Student: The target is a DUF4873 domain-containing protein from Streptomyces, and the binder is a nanobody. Both are numbered straight along the chain, with no antibody scheme.
Target sequence: MTTYDGPATAIVRDAEYPVTADLAITTDGGLQEWHGTITAESEEAAWAIFNDNDTKLRIDDHRSGNFIAGTFNADTAELRIQGSGPAPFGG
Starting binder sequence: EVQLVESGGGVVQPGGSLRLSCAASGSDIIFDQMAWYRQAPGKQRELVALINIDESTSSADSVKGRFTISRVNAKDTVYLQMNSLRPEDTALYYCYMVRELNGRFLPYWGQGTLVTVSS

Co-folded model of the target and the binder:
Amino acid sequence: MTTYDGPATAIVRDAEYPVTADLAITTDGGLQEWHGTITAESEEAAWAIFNDNDTKLRIDDHRSGNFIAGTFNADTAELRIQGSGPAPFGG
Amino acid sequence: EVQLVESGGGVVQPGGSLRLSCAASGSDIIFDQMAWYRQAPGKQRELVALINIDESTSSADSVKGRFTISRVNAKDTVYLQMNSLRPEDTALYYCYMVRELNGRFLPYWGQGTLVTVSS
């Protein structure tokens, strides 16, 4: 199981939000998927990430991937995310 | 198949209150995030409020202090209590449910219930 646990940046159109990521790559039906949790610094940041569909997760200067946020916990600022396309880690 | 049916919309004067209900059929909602969205004429659909499985909630700044989302899992029903209604709250209100399965999100939408706030 390939995972990433560490800092990242959520890019929402032109805005950037620092997050802590806990991500995994799984194979389901022969397809590779990535998913997990990102934690924003505030409820306001998490709301901004959740409420937009043009979102990318940047791991470092060379690695980023598109994602969607499916759920959002207001008390913890945690978002459950599903990657859209290649994983930005594990390569 | 999961179906969501909203009710409770209507015409109300400014300052009034309404309670919207969303009844789910075809599954227990205890494991799902629930939300209300709205769409006013000429505007994009926007998130109004959400409630998680642990019952934590979040709401748009425009409705904070006025709208309260709640859930009664035993009835498979989510509610939106709308107080201090304003003309700008006029919209079609949609119930939304999302289920997570193995890191994938399965969204479900209701048909909507119309709220009109007018003198």

Tutor: Keep one thing in mind throughout: the structures and the changes in binding all come from computation, and none has been measured.

Student: The first candidate is S59K. S59 sits late in CDR2 and only brushes the target's W47, a helix residue. True or false: S59K would cost the binder some of its binding to the target.

Tutor: False; binding is predicted to hold at about the same level, so the best design so far keeps S59. K59 meets W47 as lightly as the serine did. The likely reason is that a side chain making so little contact has little to lose or gain.

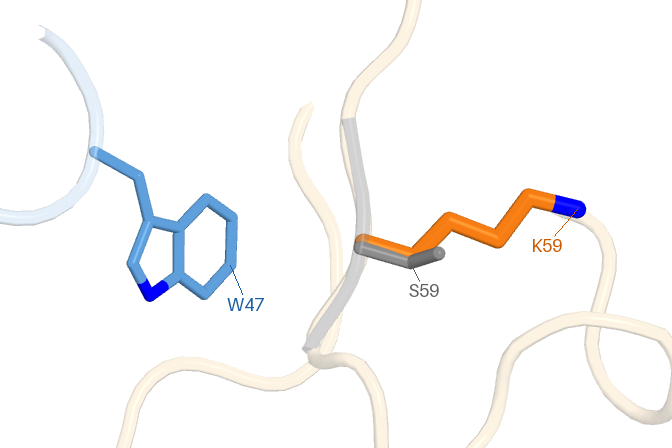
S59K beside the target's W47, with the old side chain gray, the new one orange and the target residue blue. These views use one predicted model apiece and draw its polar contacts as dashes; only those that persist from model to model count as bonds in the text.

Student: Next is S59G/F105Y. S59 we have met. F105, in CDR3, rests against the target's G70, R80, I81 and Q82, all on strands. Had the designers chosen this pair, would the binder have held onto the target more firmly?

Tutor: No, far less firmly, by the prediction. The best design so far stays as it was. The model finds no reliable placement for this candidate, so its new contacts can't be read. Tyrosine adds a polar hydroxyl to a greasy ring, which may be unwelcome there, but with two changes made together, neither can be blamed yet.

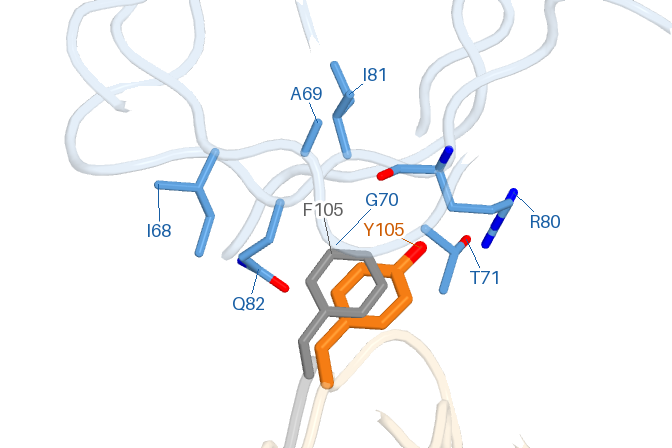
F105Y laid onto the earlier design's pose, near target residues I68, A69, G70, T71, R80, I81 and Q82.

Student: Now N52S, in CDR2. The N52 side chain hydrogen-bonds to the backbone of the target's F72. Assess whether the N52S variant is likely to gain or lose affinity for the target.

Tutor: Likely to gain affinity, and by a large predicted margin. N52S becomes the best design so far and is carried forward. The surprise is that S52 gives up the hydrogen bond and only grazes F72 and N73. The contacts don't explain the gain; perhaps the smaller side chain is simply easier to accommodate.

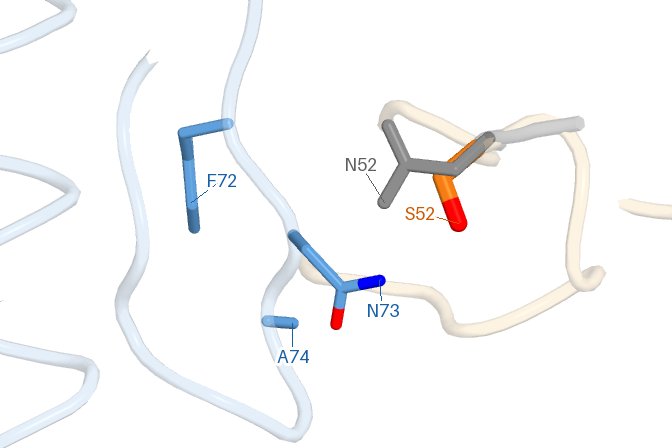
N52S beside target residues F72, N73 and A74.

Student: Back to CDR3 with F105V, on the new best design. F105 still lies against G70, R80, I81 and Q82 of the target. True or false: F105V would cost the binder some of its binding to the target.

Tutor: True, and the predicted loss is large, so F105 stays. Again there is no dependable modelled placement to read contacts from. Valine is nonpolar too, but it is smaller and has no aromatic ring, so it probably can't cover the same surface.

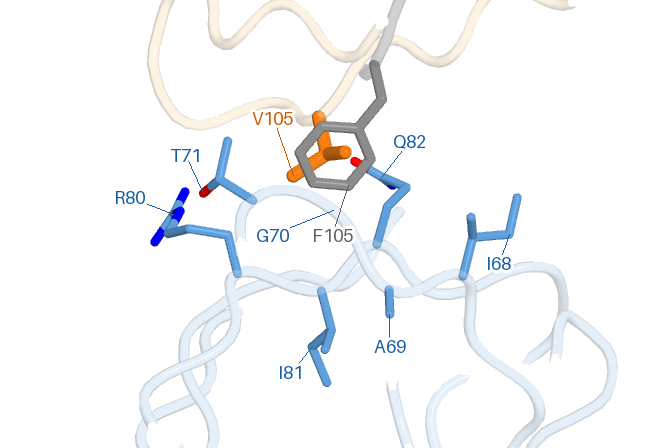
F105V near target residues I68, A69, G70, T71, R80, I81 and Q82.

Student: The next candidate is D54F, in CDR2. D54 hydrogen-bonds to the target's N73, but its negative charge also lies close to the target's D75. Had the designers chosen D54F, would the binder have held onto the target more firmly?

Tutor: No, about as firmly as before, according to the prediction. The change is not kept. F54 merely skims N73, while the binder's S56 gains contact with the target's A74. One reading is that losing the hydrogen bond is offset by removing a negative charge from near D75.

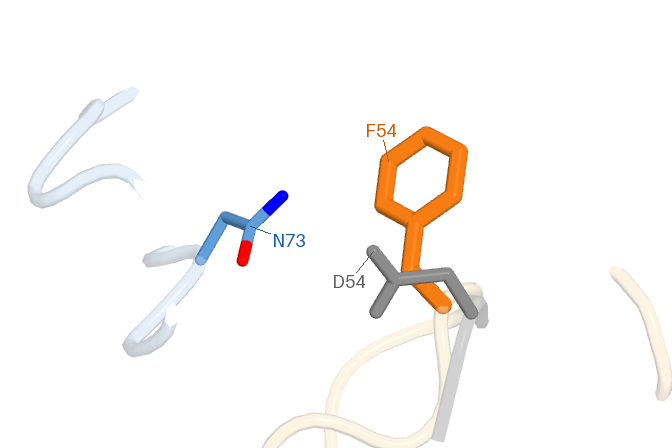
D54F beside the target's N73.

Student: Then I53A/D54E. I53 has no steady contact with the target, and D54 is still the residue bonded to N73 and close to D75. Assess whether this variant is likely to gain or lose affinity for the target.

Tutor: Likely to gain affinity, a plain improvement in the prediction. Both changes are carried forward in the new best design. A53 still has no steady contact, E54 touches N73 only lightly, and S56 again reaches A74. That last contact also appeared with D54F, which brought no gain, so it doesn't account for this one. The credit can't be divided between the two changes.

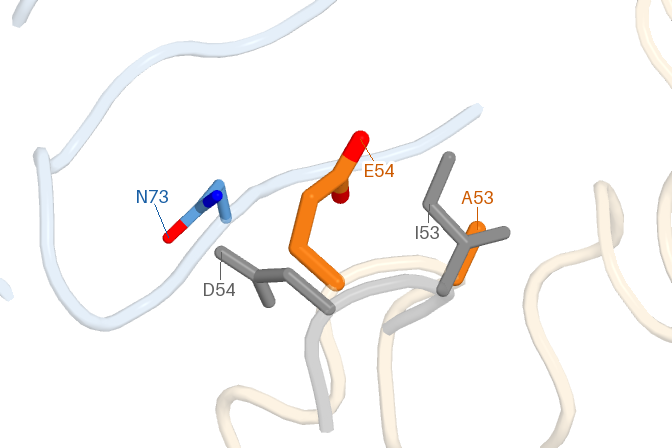
I53A/D54E near the target's N73.

Student: What about F105Y on its own? The phenylalanine has kept its place against G70, R80, I81 and Q82. True or false: F105Y would cost the binder some of its binding to the target.

Tutor: True, with a large loss predicted, and the best design so far is unchanged. So this change is damaging without S59G beside it. No trustworthy placement comes out of the model here either. Since tyrosine keeps the ring, the added hydroxyl is the likely problem: its polarity, its extra size, or both.

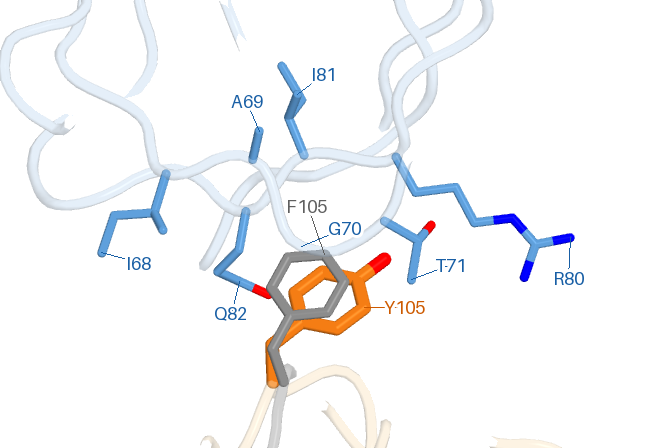
F105Y near target residues I68, A69, G70, T71, R80, I81 and Q82.

Student: Next, E54L/S56V, both in CDR2. E54 lightly touches N73. S56 does more: it hydrogen-bonds to N73 and to the backbone of A74, and rests against A74 and D75. Had the designers chosen this pair, would the binder have held onto the target more firmly?

Tutor: No, much less firmly, as predicted, so neither change is kept. L54 has no steady contact. V56 still lies against A74 and D75 but loses both hydrogen bonds, as expected for a side chain with no polar group. The binder's L47 also lets go of the target's N51. Which change does the harm is open at this point.

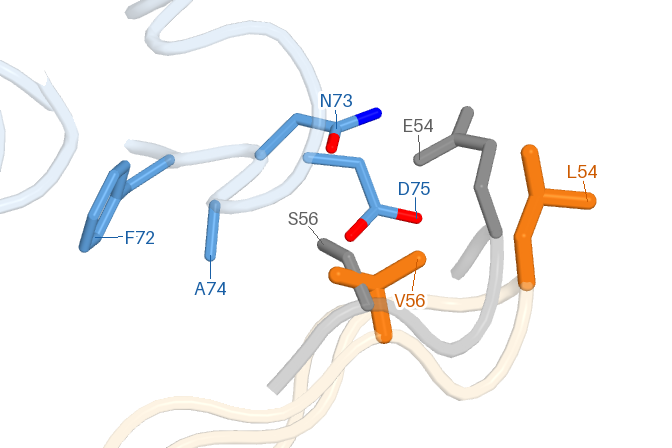
E54L/S56V near target residues F72, N73, A74 and D75.

Student: S58F is next, also in CDR2. S58 hydrogen-bonds to the target's E43 and sits against W47 and F72. Assess whether the S58F variant is likely to gain or lose affinity for the target.

Tutor: Likely to lose affinity; the predicted drop is plain, and S58 stays. Yet F58 touches more of the target, namely E43, W47, F72 and A74. The cost shows up nearby: L47 loses F50 and N51, and S56 trades its contact with A74 for hydrogen bonds to D75. The ring is probably too bulky for its neighbors to keep their places.

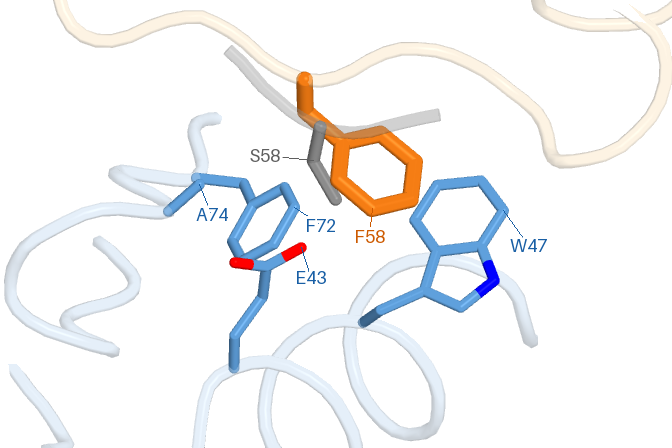
S58F beside target residues E43, W47, F72 and A74.

Student: Another change at the edge of CDR2: S59Q. S59 still does no more than brush W47. True or false: S59Q would cost the binder some of its binding to the target.

Tutor: False; binding is predicted to be about the same, and the best design so far keeps its serine. Q59 has the same slight contact with W47. As with lysine, a longer polar side chain seems to find nothing useful to hold here.

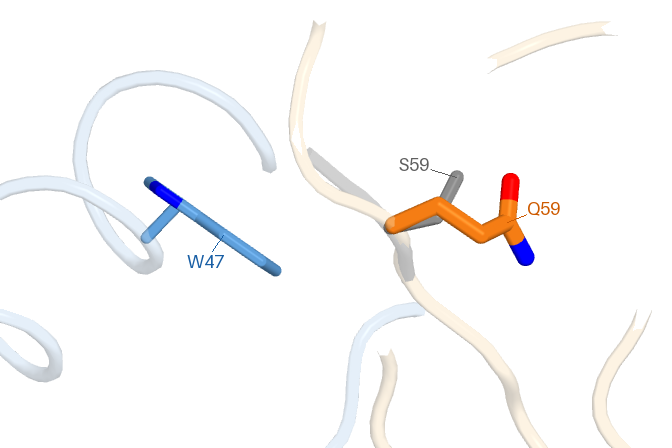
S59Q beside the target's W47.

Student: Now E54L alone, where E54 has its light contact with N73. Had the designers chosen E54L, would the binder have held onto the target more firmly?

Tutor: No, far less firmly, in the prediction, and E54 remains. This settles part of the earlier question: E54L is enough for a large loss by itself, so the effect of S56V remains unknown. L54 touches N73 about as lightly as the glutamate did, so the contacts don't explain the drop.

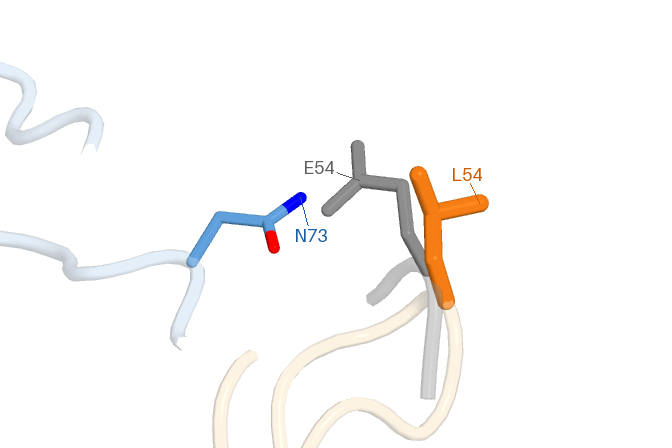
E54L beside the target's N73.

Student: Next, T57V/S59K. T57, in CDR2, skims the target's E43 and A74, and S59 skims W47. Assess whether this variant is likely to gain or lose affinity for the target.

Tutor: Likely neither; affinity is predicted to hold, and the best design so far stands. V57 and K59 keep the same faint contacts as the residues they replace. With so little touching the target on either side of the swap, a flat result is unsurprising.

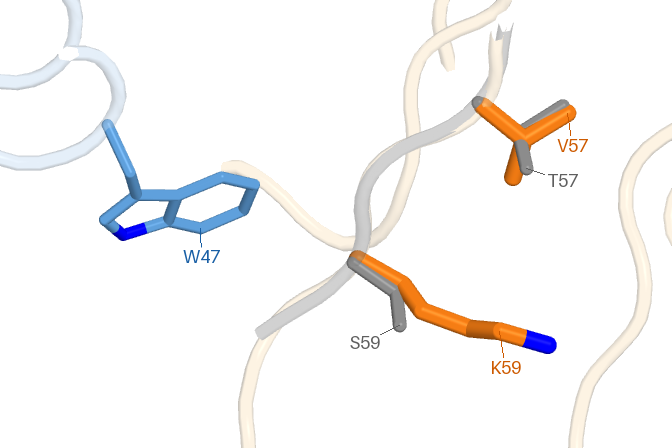
T57V/S59K near the target's W47.

Student: Over to CDR3 for G103Y. G103 has no side chain to offer and only grazes the target's H35 and Q82. True or false: G103Y would cost the binder some of its binding to the target.

Tutor: False; it is predicted to gain binding, a plain improvement. G103Y joins the best design so far. Y103 now rests squarely against H35, a strand residue. The likely reason is that a large aromatic side chain supplies contact surface that glycine lacks.

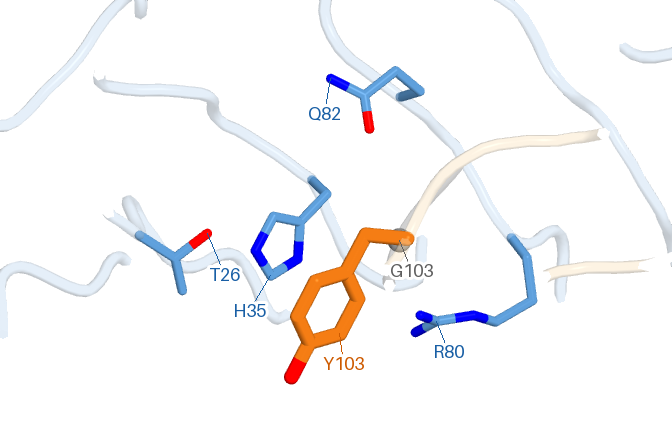
G103Y near target residues T26, H35, R80 and Q82.

Student: The next candidate is M34L/S58A. M34, in CDR1, has no steady contact with the target. S58 has its hydrogen bond to E43 and its contacts with W47 and F72. Had the designers chosen this pair, would the binder have held onto the target more firmly?

Tutor: No, about as firmly as before, by the prediction, so neither change is carried forward. L34 has no steady contact either. A58 loses the hydrogen bond but still rests against W47 and F72. That bond may therefore be worth little, though M34L could be masking a small cost.

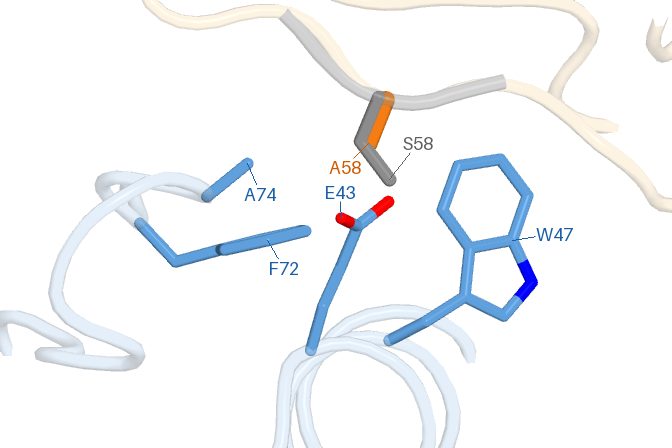
S58A beside target residues E43, W47, F72 and A74.

Student: Position 54 again, with E54Y. E54 still touches N73 only lightly. Assess whether the E54Y variant is likely to gain or lose affinity for the target.

Tutor: Likely neither; affinity is predicted to stay about level, and E54 is kept. Y54 touches N73 just as lightly, and S56 loses its own contact with N73. So removing the negative charge isn't ruinous in itself, which leaves the leucine result unexplained.

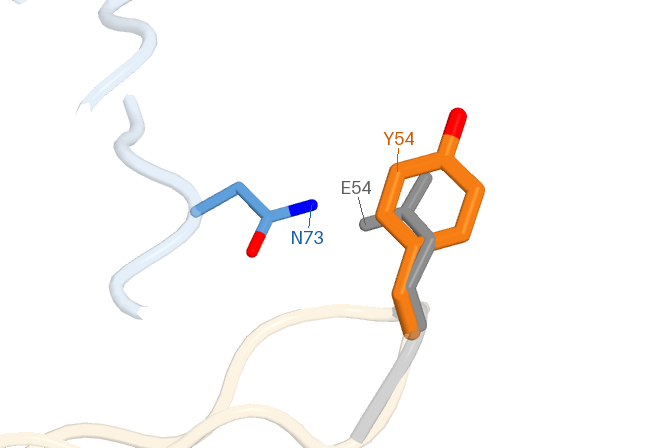
E54Y beside the target's N73.

Student: R104S is in CDR3. R104 forms salt bridges with the target's D28 and E33. True or false: R104S would cost the binder some of its binding to the target.

Tutor: False; binding is predicted to be retained at about the same level, though the change isn't adopted. S104 loses both salt bridges and just grazes Q82. A likely reason is that charged groups must give up water to pair, which can cancel much of what the pairing earns.

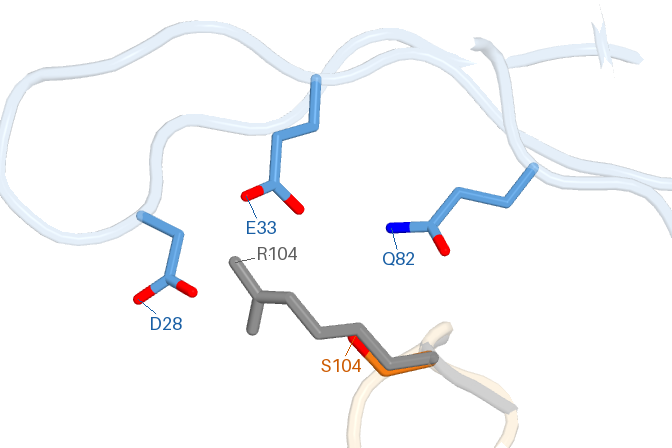
R104S near target residues D28, E33 and Q82.

Student: And S56L/S58D? S56 hydrogen-bonds to N73 and the backbone of A74 and rests against N73, A74 and D75. S58 bonds to E43 and touches W47 and F72. Had the designers chosen this pair, would the binder have held onto the target more firmly?

Tutor: No, far less firmly, as predicted, and both serines stay. L56 keeps only D75 and loses both hydrogen bonds. D58 touches E43, W47, F72 and A74, but sets a negative charge close to that of E43. Lost polar contacts and charge repulsion may both contribute; the pair can't separate them.

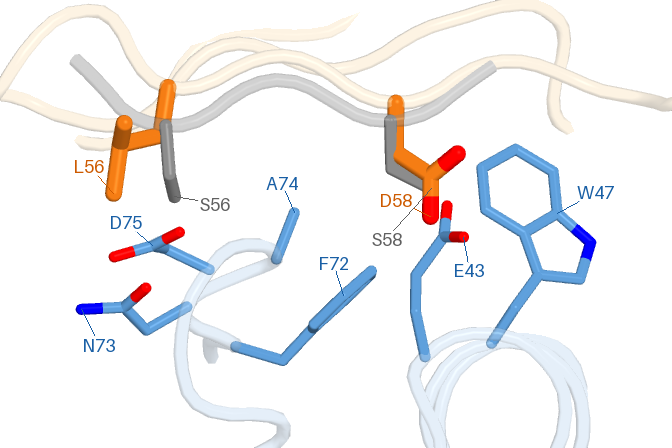
S56L/S58D near target residues E43, W47, F72, N73, A74 and D75.

Student: So which design is the best overall?

Tutor: The one carrying N52S, I53A, D54E and G103Y, predicted to bind far better than the start.
Final binder sequence: EVQLVESGGGVVQPGGSLRLSCAASGSDIIFDQMAWYRQAPGKQRELVALISAEESTSSADSVKGRFTISRVNAKDTVYLQMNSLRPEDTALYYCYMVRELNYRFLPYWGQGTLVTVSS

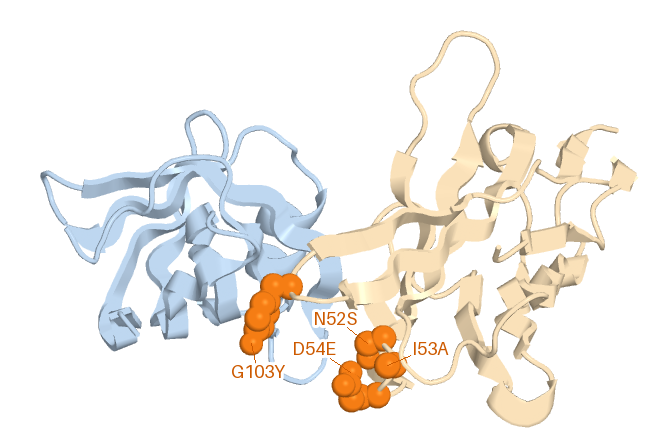
The whole final complex, target pale blue and binder pale orange, with the side chains that differ from the start shown as orange spheres.

Student: What does this target want from a binder, then?

Tutor: Above all, the predictions favor phenylalanine at 105, against G70, R80, I81 and Q82. Valine and tyrosine each bring a large loss alone, so it should be both fully nonpolar and aromatic. At 103, they favor a large aromatic residue against H35 over glycine.

Student: And CDR2?

Tutor: Small side chains do well there. Serine beats asparagine at 52, even without the hydrogen bond. At 58, serine suits the spot beside E43, W47 and F72; alanine seems tolerable, phenylalanine is too much, and aspartate is suspect beside E43, though it was only tried with S56L. Serine at 56 has polar and close contacts with N73, A74 and D75. Keeping it is prudent, but its replacements were never tried alone.

Student: What about 54?

Tutor: Glutamate is the safe choice, arriving together with A53. Tyrosine holds level with it, as phenylalanine did with the original aspartate, but leucine should be avoided, for reasons the contacts don't show.

Student: Where is there freedom?

Tutor: Position 59 accepts lysine or glutamine, and R104 can apparently lose its salt bridges at little cost. Q33, L47, L50, A60 and E100 also line the modelled interface, with E100 forming a salt bridge to R80, but none was varied, so their importance is untested. The broad lesson is that counting contacts isn't enough: N52S loses one and is predicted to gain, while S58F adds some and is predicted to lose.